Side-chain changes in a nanobody against a Bacillota carrier domain-containing protein

The target is a carrier domain-containing protein from Bacillota.

Target sequence: MQDLLQELESHIRTRYEIEEDDDDFTVDVHLFDYGYIDSIGATALIAHIEKTYGIAVTNQDLMLYPMNTVREIATFIHTKKGA

Starting nanobody, numbered sequentially along the chain: QVQLVESGGGLVQAGGSLRLSCAASGLTFSDYDAAWFRRAPGKEREFVAAIMRIIEWPYYADSVKGRFTISRDHAKNTVSLQMNSLRPEDTAVYYCAAVSVTGGRRRRLINRVAYWGQGTRVTVSA

Modelled complex:
């Protein structure tokens, strides 16, 4: 779980060019409300998750599981892989 | 002329439900992310719920998740907000919004709104 959080945070910081001095960015920030990831970026994030972790992210998953933060995404991945 | 027109607001007792609707004219809502924002008396406008255009991903503010459900009807060019288990702190003017799908990185969602509705008042009494 902790390794997964670090991997996801690092990927998101790099892919979406989040600056080191951005005091608002944490693993618990709402990625979409705060504008770190827009609608196009969200599509790329889903593709990354499916490819990197070998899981499917279905429309039902998006409706059932909150995935608004790095921690929530990590929890979803852990649940899917640990099932 | 672009218009977003909200309906369904009103007075309801705590624990009750309301369904808000937003009809768009002069734009195709399916070209945008759809969102609801609210402004409580004496407070700033805050994010409530949104649904992404591209993957139909709904997402919510922490204060409403589990209680509110956003949905969109592309054929009717409308977006709706089902509000259940209402609380007095949900009292606000609720605004429908069309949000740009691109160009918003590092900008708060509210600052990417292209078009606003006029608002519909929801009052939740204790």

All structures and effects on binding described here are a prediction model's presumably reasonable guesses, not measurements.

Round 1 makes E56P/G103S in the binder. E56 in CDR2 has no steady target contact, and G103 in CDR3 only grazes target D38. The change is predicted to help binding. P56 now rests against target N59, while S103 still only grazes D38. Hydrogen bonds appear from binder T102 to target D38 and from the binder's Y60 backbone to target N68. Proline may steady the loop, though neither change is tested alone. This design becomes the parent sequence.

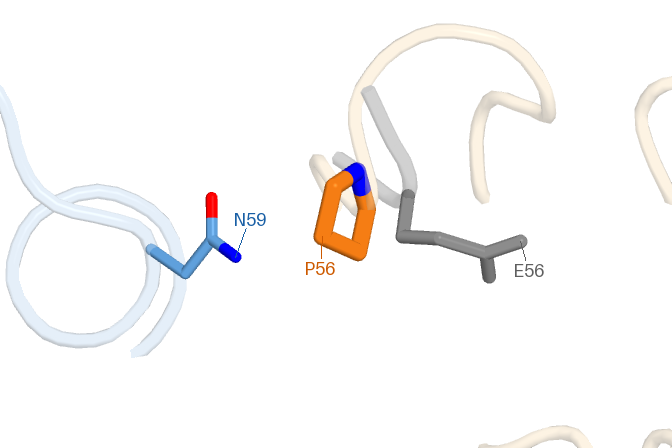
E56P near target N59, with the old side chain in gray, the new one in orange and the target residue in blue. Dashes in these pictures mark polar contacts in a single prediction; some don't hold up in repeat predictions, and the text doesn't count them.

Round 2 tries A34M/R53A, at two binder positions without steady target contacts. A34M/R53A probably improves predicted binding. Neither new residue engages the target, although the binder's S103 backbone gains a hydrogen bond to target D38. The benefit may be indirect, through loop shape. Both changes are carried forward.

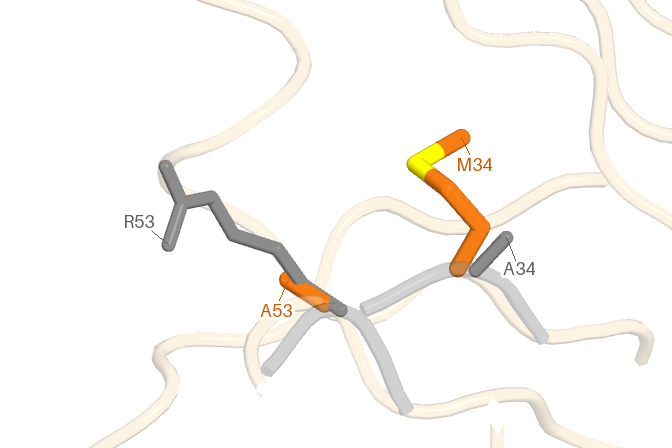
R53A and A34M, with no target residue near enough to draw.

In round 3 the binder is changed by S100N, at a CDR3 residue with no lasting hold on the target. What follows is a predicted enhancement of binding. N100 finds no partner either, and the S103 backbone bond is lost, so the contacts do not explain the gain. N100 joins the parent sequence.

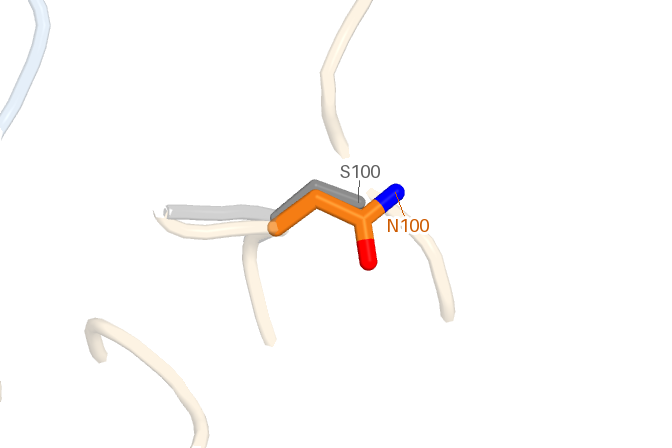
S100N, with no target residue within drawing range.

Round 4 makes P58E, replacing a binder proline that lies against target M63. The change is predicted to hurt binding greatly. E58 only brushes target L62 and M63, although binder I55 now reaches L62. A carboxylate probably suits this nonpolar patch poorly, and the parent sequence stays as it is.

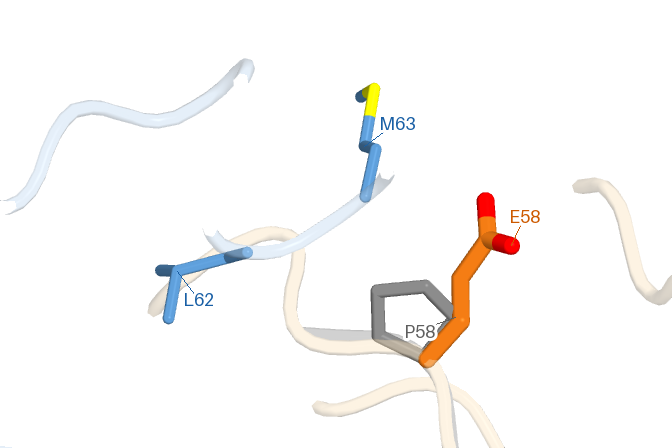
P58E beside target L62 and M63.

Round 5 tries P56L/S103N. Binder P56 sits against target N59, and S103 lightly touches target D38. The pair probably impairs predicted binding and is dropped. N103 engages target G35 and D38 through hydrogen bonds, but L56 has no steady contact. Binder I54 and I55 leave target T43, and T102 loses its bond to target D38. These losses may outweigh the new bonds.

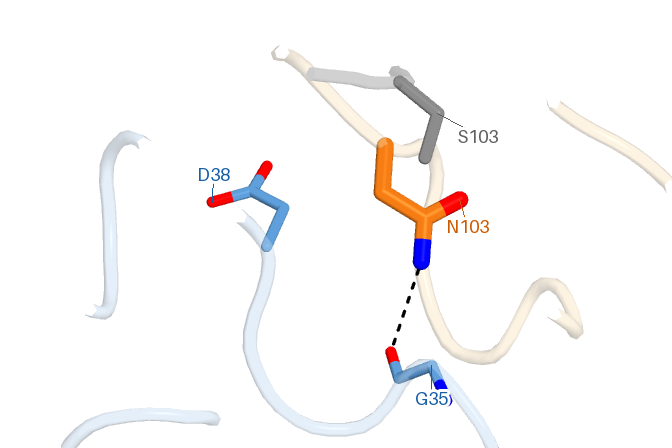
S103N with target G35 and D38.

In round 6 the binder is changed by D33R, replacing the CDR1 aspartate that hydrogen-bonds to target S39. What follows is a large predicted impairment. The binder can no longer be placed on the target with confidence, so its new contacts are unknown. Arginine is plausibly too long and cannot accept a hydrogen bond as aspartate does. Binder D33 stays.

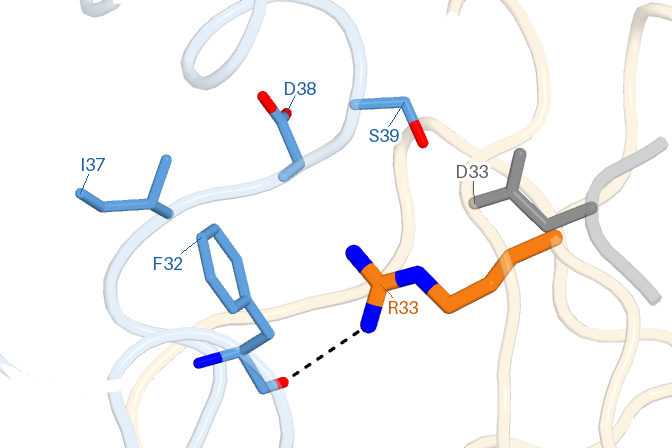
Binder D33R with target F32, I37, D38 and S39.

Round 7 makes R112Y, where the binder's arginine leans on target D38. The change is predicted to hurt binding severely and is discarded. Y112 has no steady contact, and two hydrogen bonds disappear: binder T102 to target D38, and the backbone link from binder V101 to target S39. A positive charge beside D38 may help seat this stretch of CDR3.

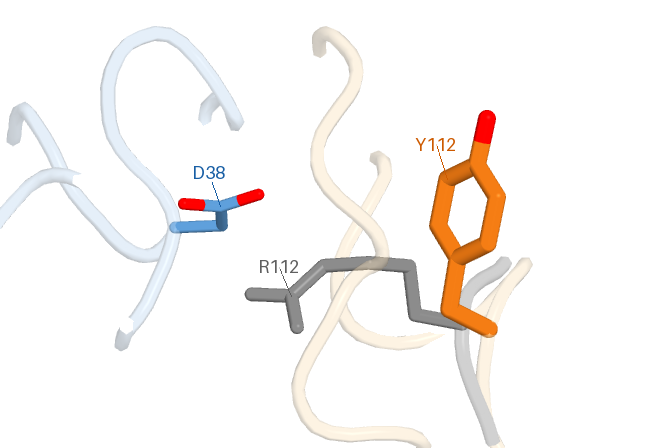
R112Y near target D38.

Round 8 tries I55Y/R106F. Binder I55 touches target T43, while R106 forms a salt bridge with target D22, bonds to the Y34 backbone and lies along G35 and Y36. The pair probably impairs modelled binding greatly. Y55 spreads over target T43, I46 and L62. F106 touches target Y36 and makes a backbone bond with G35, but the salt bridge is gone, as is binder T102's bond. Extra nonpolar contact apparently cannot repay the polar losses, and neither change is kept.

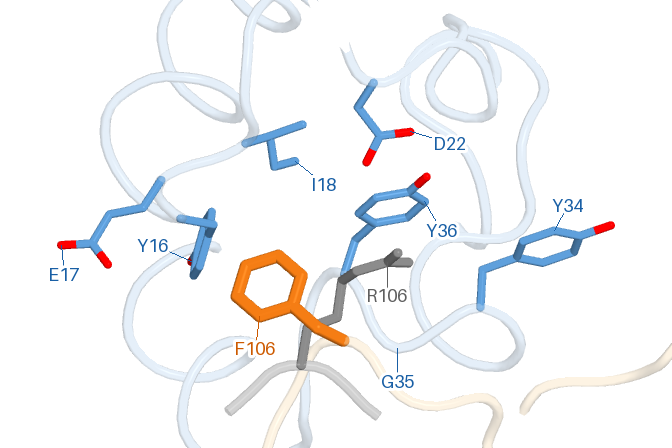
R106F among target Y16, E17, I18, D22, Y34, G35 and Y36.

In round 9 the binder is changed by P58S/A114D. P58 contacts target M63, while A114 has no steady partner. What follows is a steep fall in predicted binding, and the pair is dropped. S58 merely skims target L62 and N68, D114 finds no partner, and the binder's V101 and T102 hydrogen bonds vanish. As in round 4, losing the fit between proline and M63 may matter, though A114D could contribute.

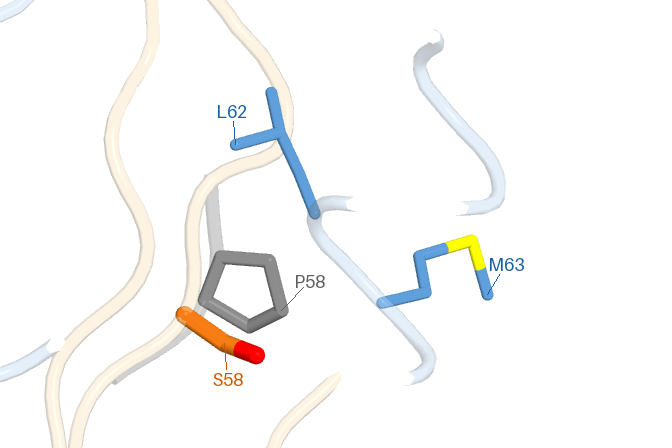
P58S beside target L62 and M63.

Round 10 makes D33S/R108M. Binder D33 bonds to target S39. Binder R108 holds the target's own D33 by a salt bridge and a bond to its backbone, and rests on target Y34. The change is predicted to hurt binding greatly and is not kept. S33 preserves the bond to S39, whereas M108 retains only the Y34 contact. That points toward the lost arginine, without clearing D33S.

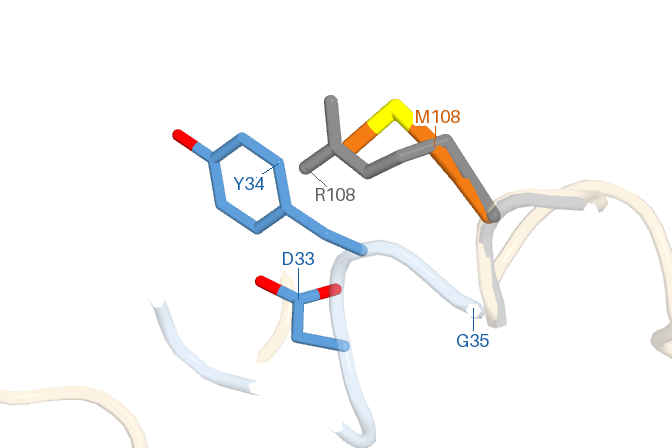
R108M with target D33, Y34 and G35.

Round 11 tries I54M/R108Y. Binder I54 nestles against target S39, I40 and T43, and R108 holds target D33 and Y34. The pair probably impairs predicted binding by a wide margin. M54 keeps only I40 and Y108 only Y34, while the binder's V101 and T102 bonds are lost. Like methionine, tyrosine cannot form the salt bridge, a likely cost alongside the reduced CDR2 packing. The parent sequence is unchanged.

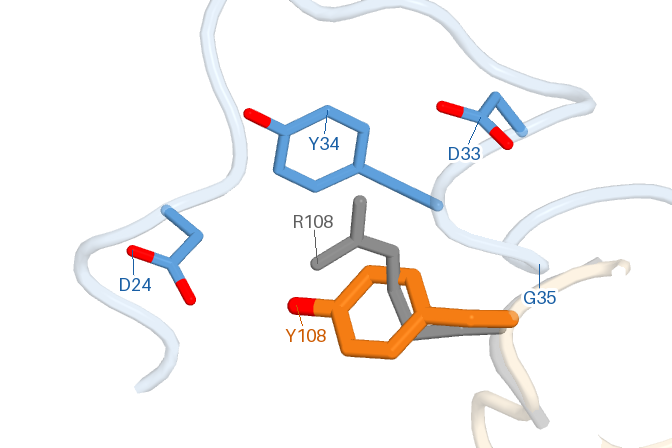
R108Y with target D24, D33, Y34 and G35.

In round 12 the binder is changed by P56F/W57F. P56 touches target N59, and W57 covers target F32, A42, I46, L62 and M67. What follows for predicted binding is essentially no net effect. F57 gives up I46 and M67, while F56 keeps N59 and takes over target M63 from binder P58. Gains and losses in nonpolar contact may roughly cancel. The parent sequence is retained.

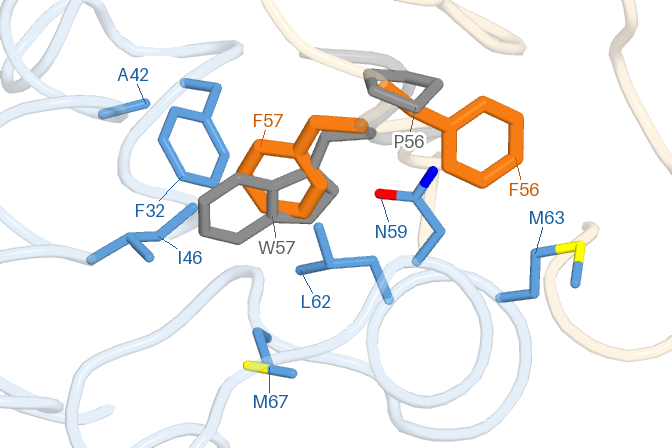
W57F and P56F with target F32, A42, I46, N59, L62, M63 and M67.

Round 13 makes M52W, at a binder methionine that fits against target F32, S39 and A42. The change is expected to hurt binding greatly and is discarded. W52 keeps those partners and adds target D38, but binder I54 and I55 leave target T43, and T102 loses its bond. The bulky ring probably displaces its neighbours.

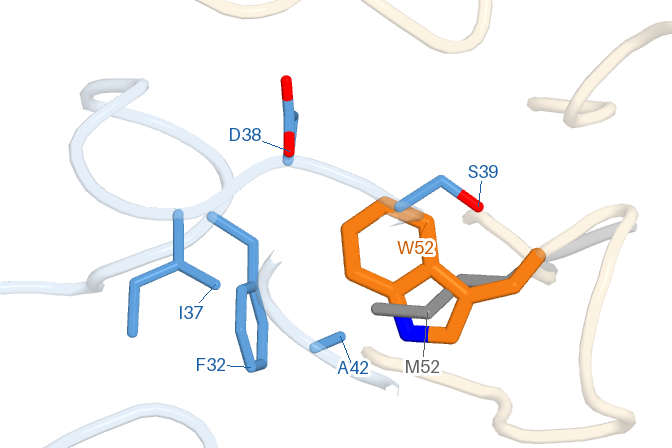
M52W with target F32, I37, D38, S39 and A42.

Round 14 tries M52I, replacing the same methionine on target F32, S39 and A42. M52I probably impairs computed binding sharply. I52 makes only glancing contact with these residues, suggesting that a shorter, branched side chain lacks the reach. M52 stays.

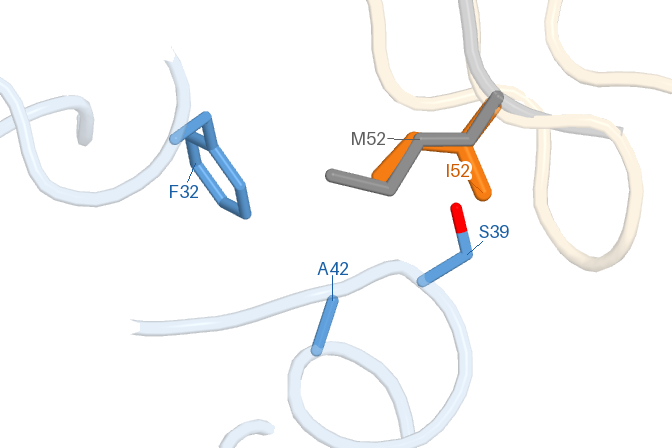
M52I with target F32, S39 and A42.

In round 15 the binder is changed by P56T/R112Y, at residues touching target N59 and D38 respectively. What follows is a large predicted impairment, and both are dropped. T56 only brushes target N59, L62 and M63, and Y112 again has no steady partner. The binder's V101 and T102 bonds go, along with R106's bond to target Y34. Given round 7, R112Y could account for the result alone.

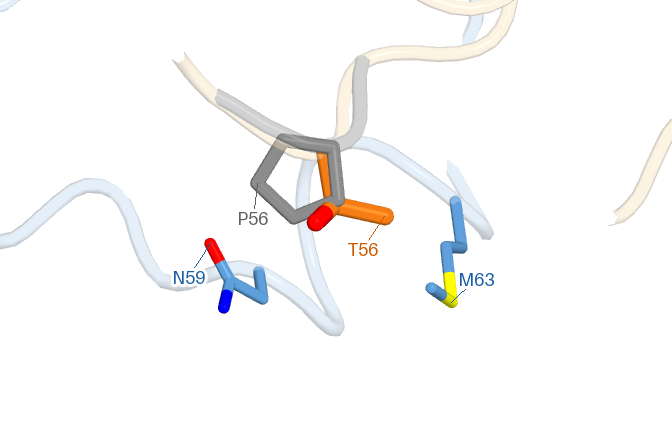
P56T near target N59 and M63.

Round 16 makes R107L/R108P. Binder R107 grazes target Y34 and G35, while R108 grips target D33 and rests on Y34. The change is predicted to hurt binding greatly and is not kept. Both new residues touch this patch only lightly, and the salt bridge and the binder's V101 and T102 bonds are lost. Losing the charge at 108 is again a likely cause, and proline may also bend the loop.

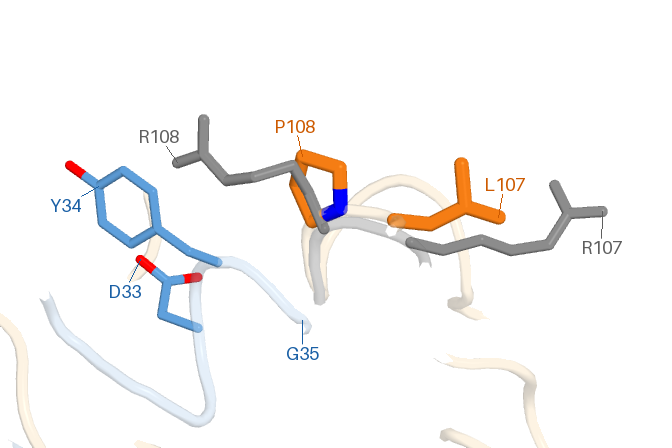
R108P and R107L with target D33, Y34 and G35.

The best design is the parent sequence from round 3, carrying A34M/R53A/E56P/S100N/G103S. It is predicted to bind far better than the start, with a confidently modelled interface.

Final sequence: QVQLVESGGGLVQAGGSLRLSCAASGLTFSDYDMAWFRRAPGKEREFVAAIMAIIPWPYYADSVKGRFTISRDHAKNTVSLQMNSLRPEDTAVYYCAAVNVTSGRRRRLINRVAYWGQGTRVTVSA

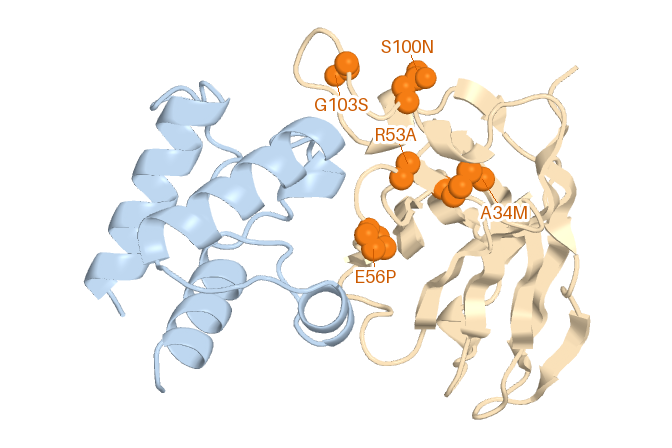
The final complex, with the target in pale blue, the binder in pale orange and side chains that differ from the start as orange spheres.

Against this target, the predictions favor a nonpolar CDR2 with closely fitted shapes. Binder position 52 prefers flexible methionine to tryptophan or isoleucine, and I54 and I55 lie against target T43. Proline suits position 56 beside target N59 and position 58 beside target M63. An aromatic residue at 57 covers the patch around target F32 and L62, and phenylalanines at 56 and 57 together are tolerated.

On the polar side, the predictions favor binder arginines at 106, 108 and 112, facing target D22, D33 and D38 respectively, although only 112 is tested alone. They also favor a short hydrogen-bonding residue at binder 33 for target S39, and a CDR3 shape that lets V101 and T102 bond to target S39 and D38. Positions without direct contact can offer gains too. The changes to avoid are those that remove these arginines, put arginine at binder 33 or a polar residue at 58, or add local contact at the expense of neighbouring interactions.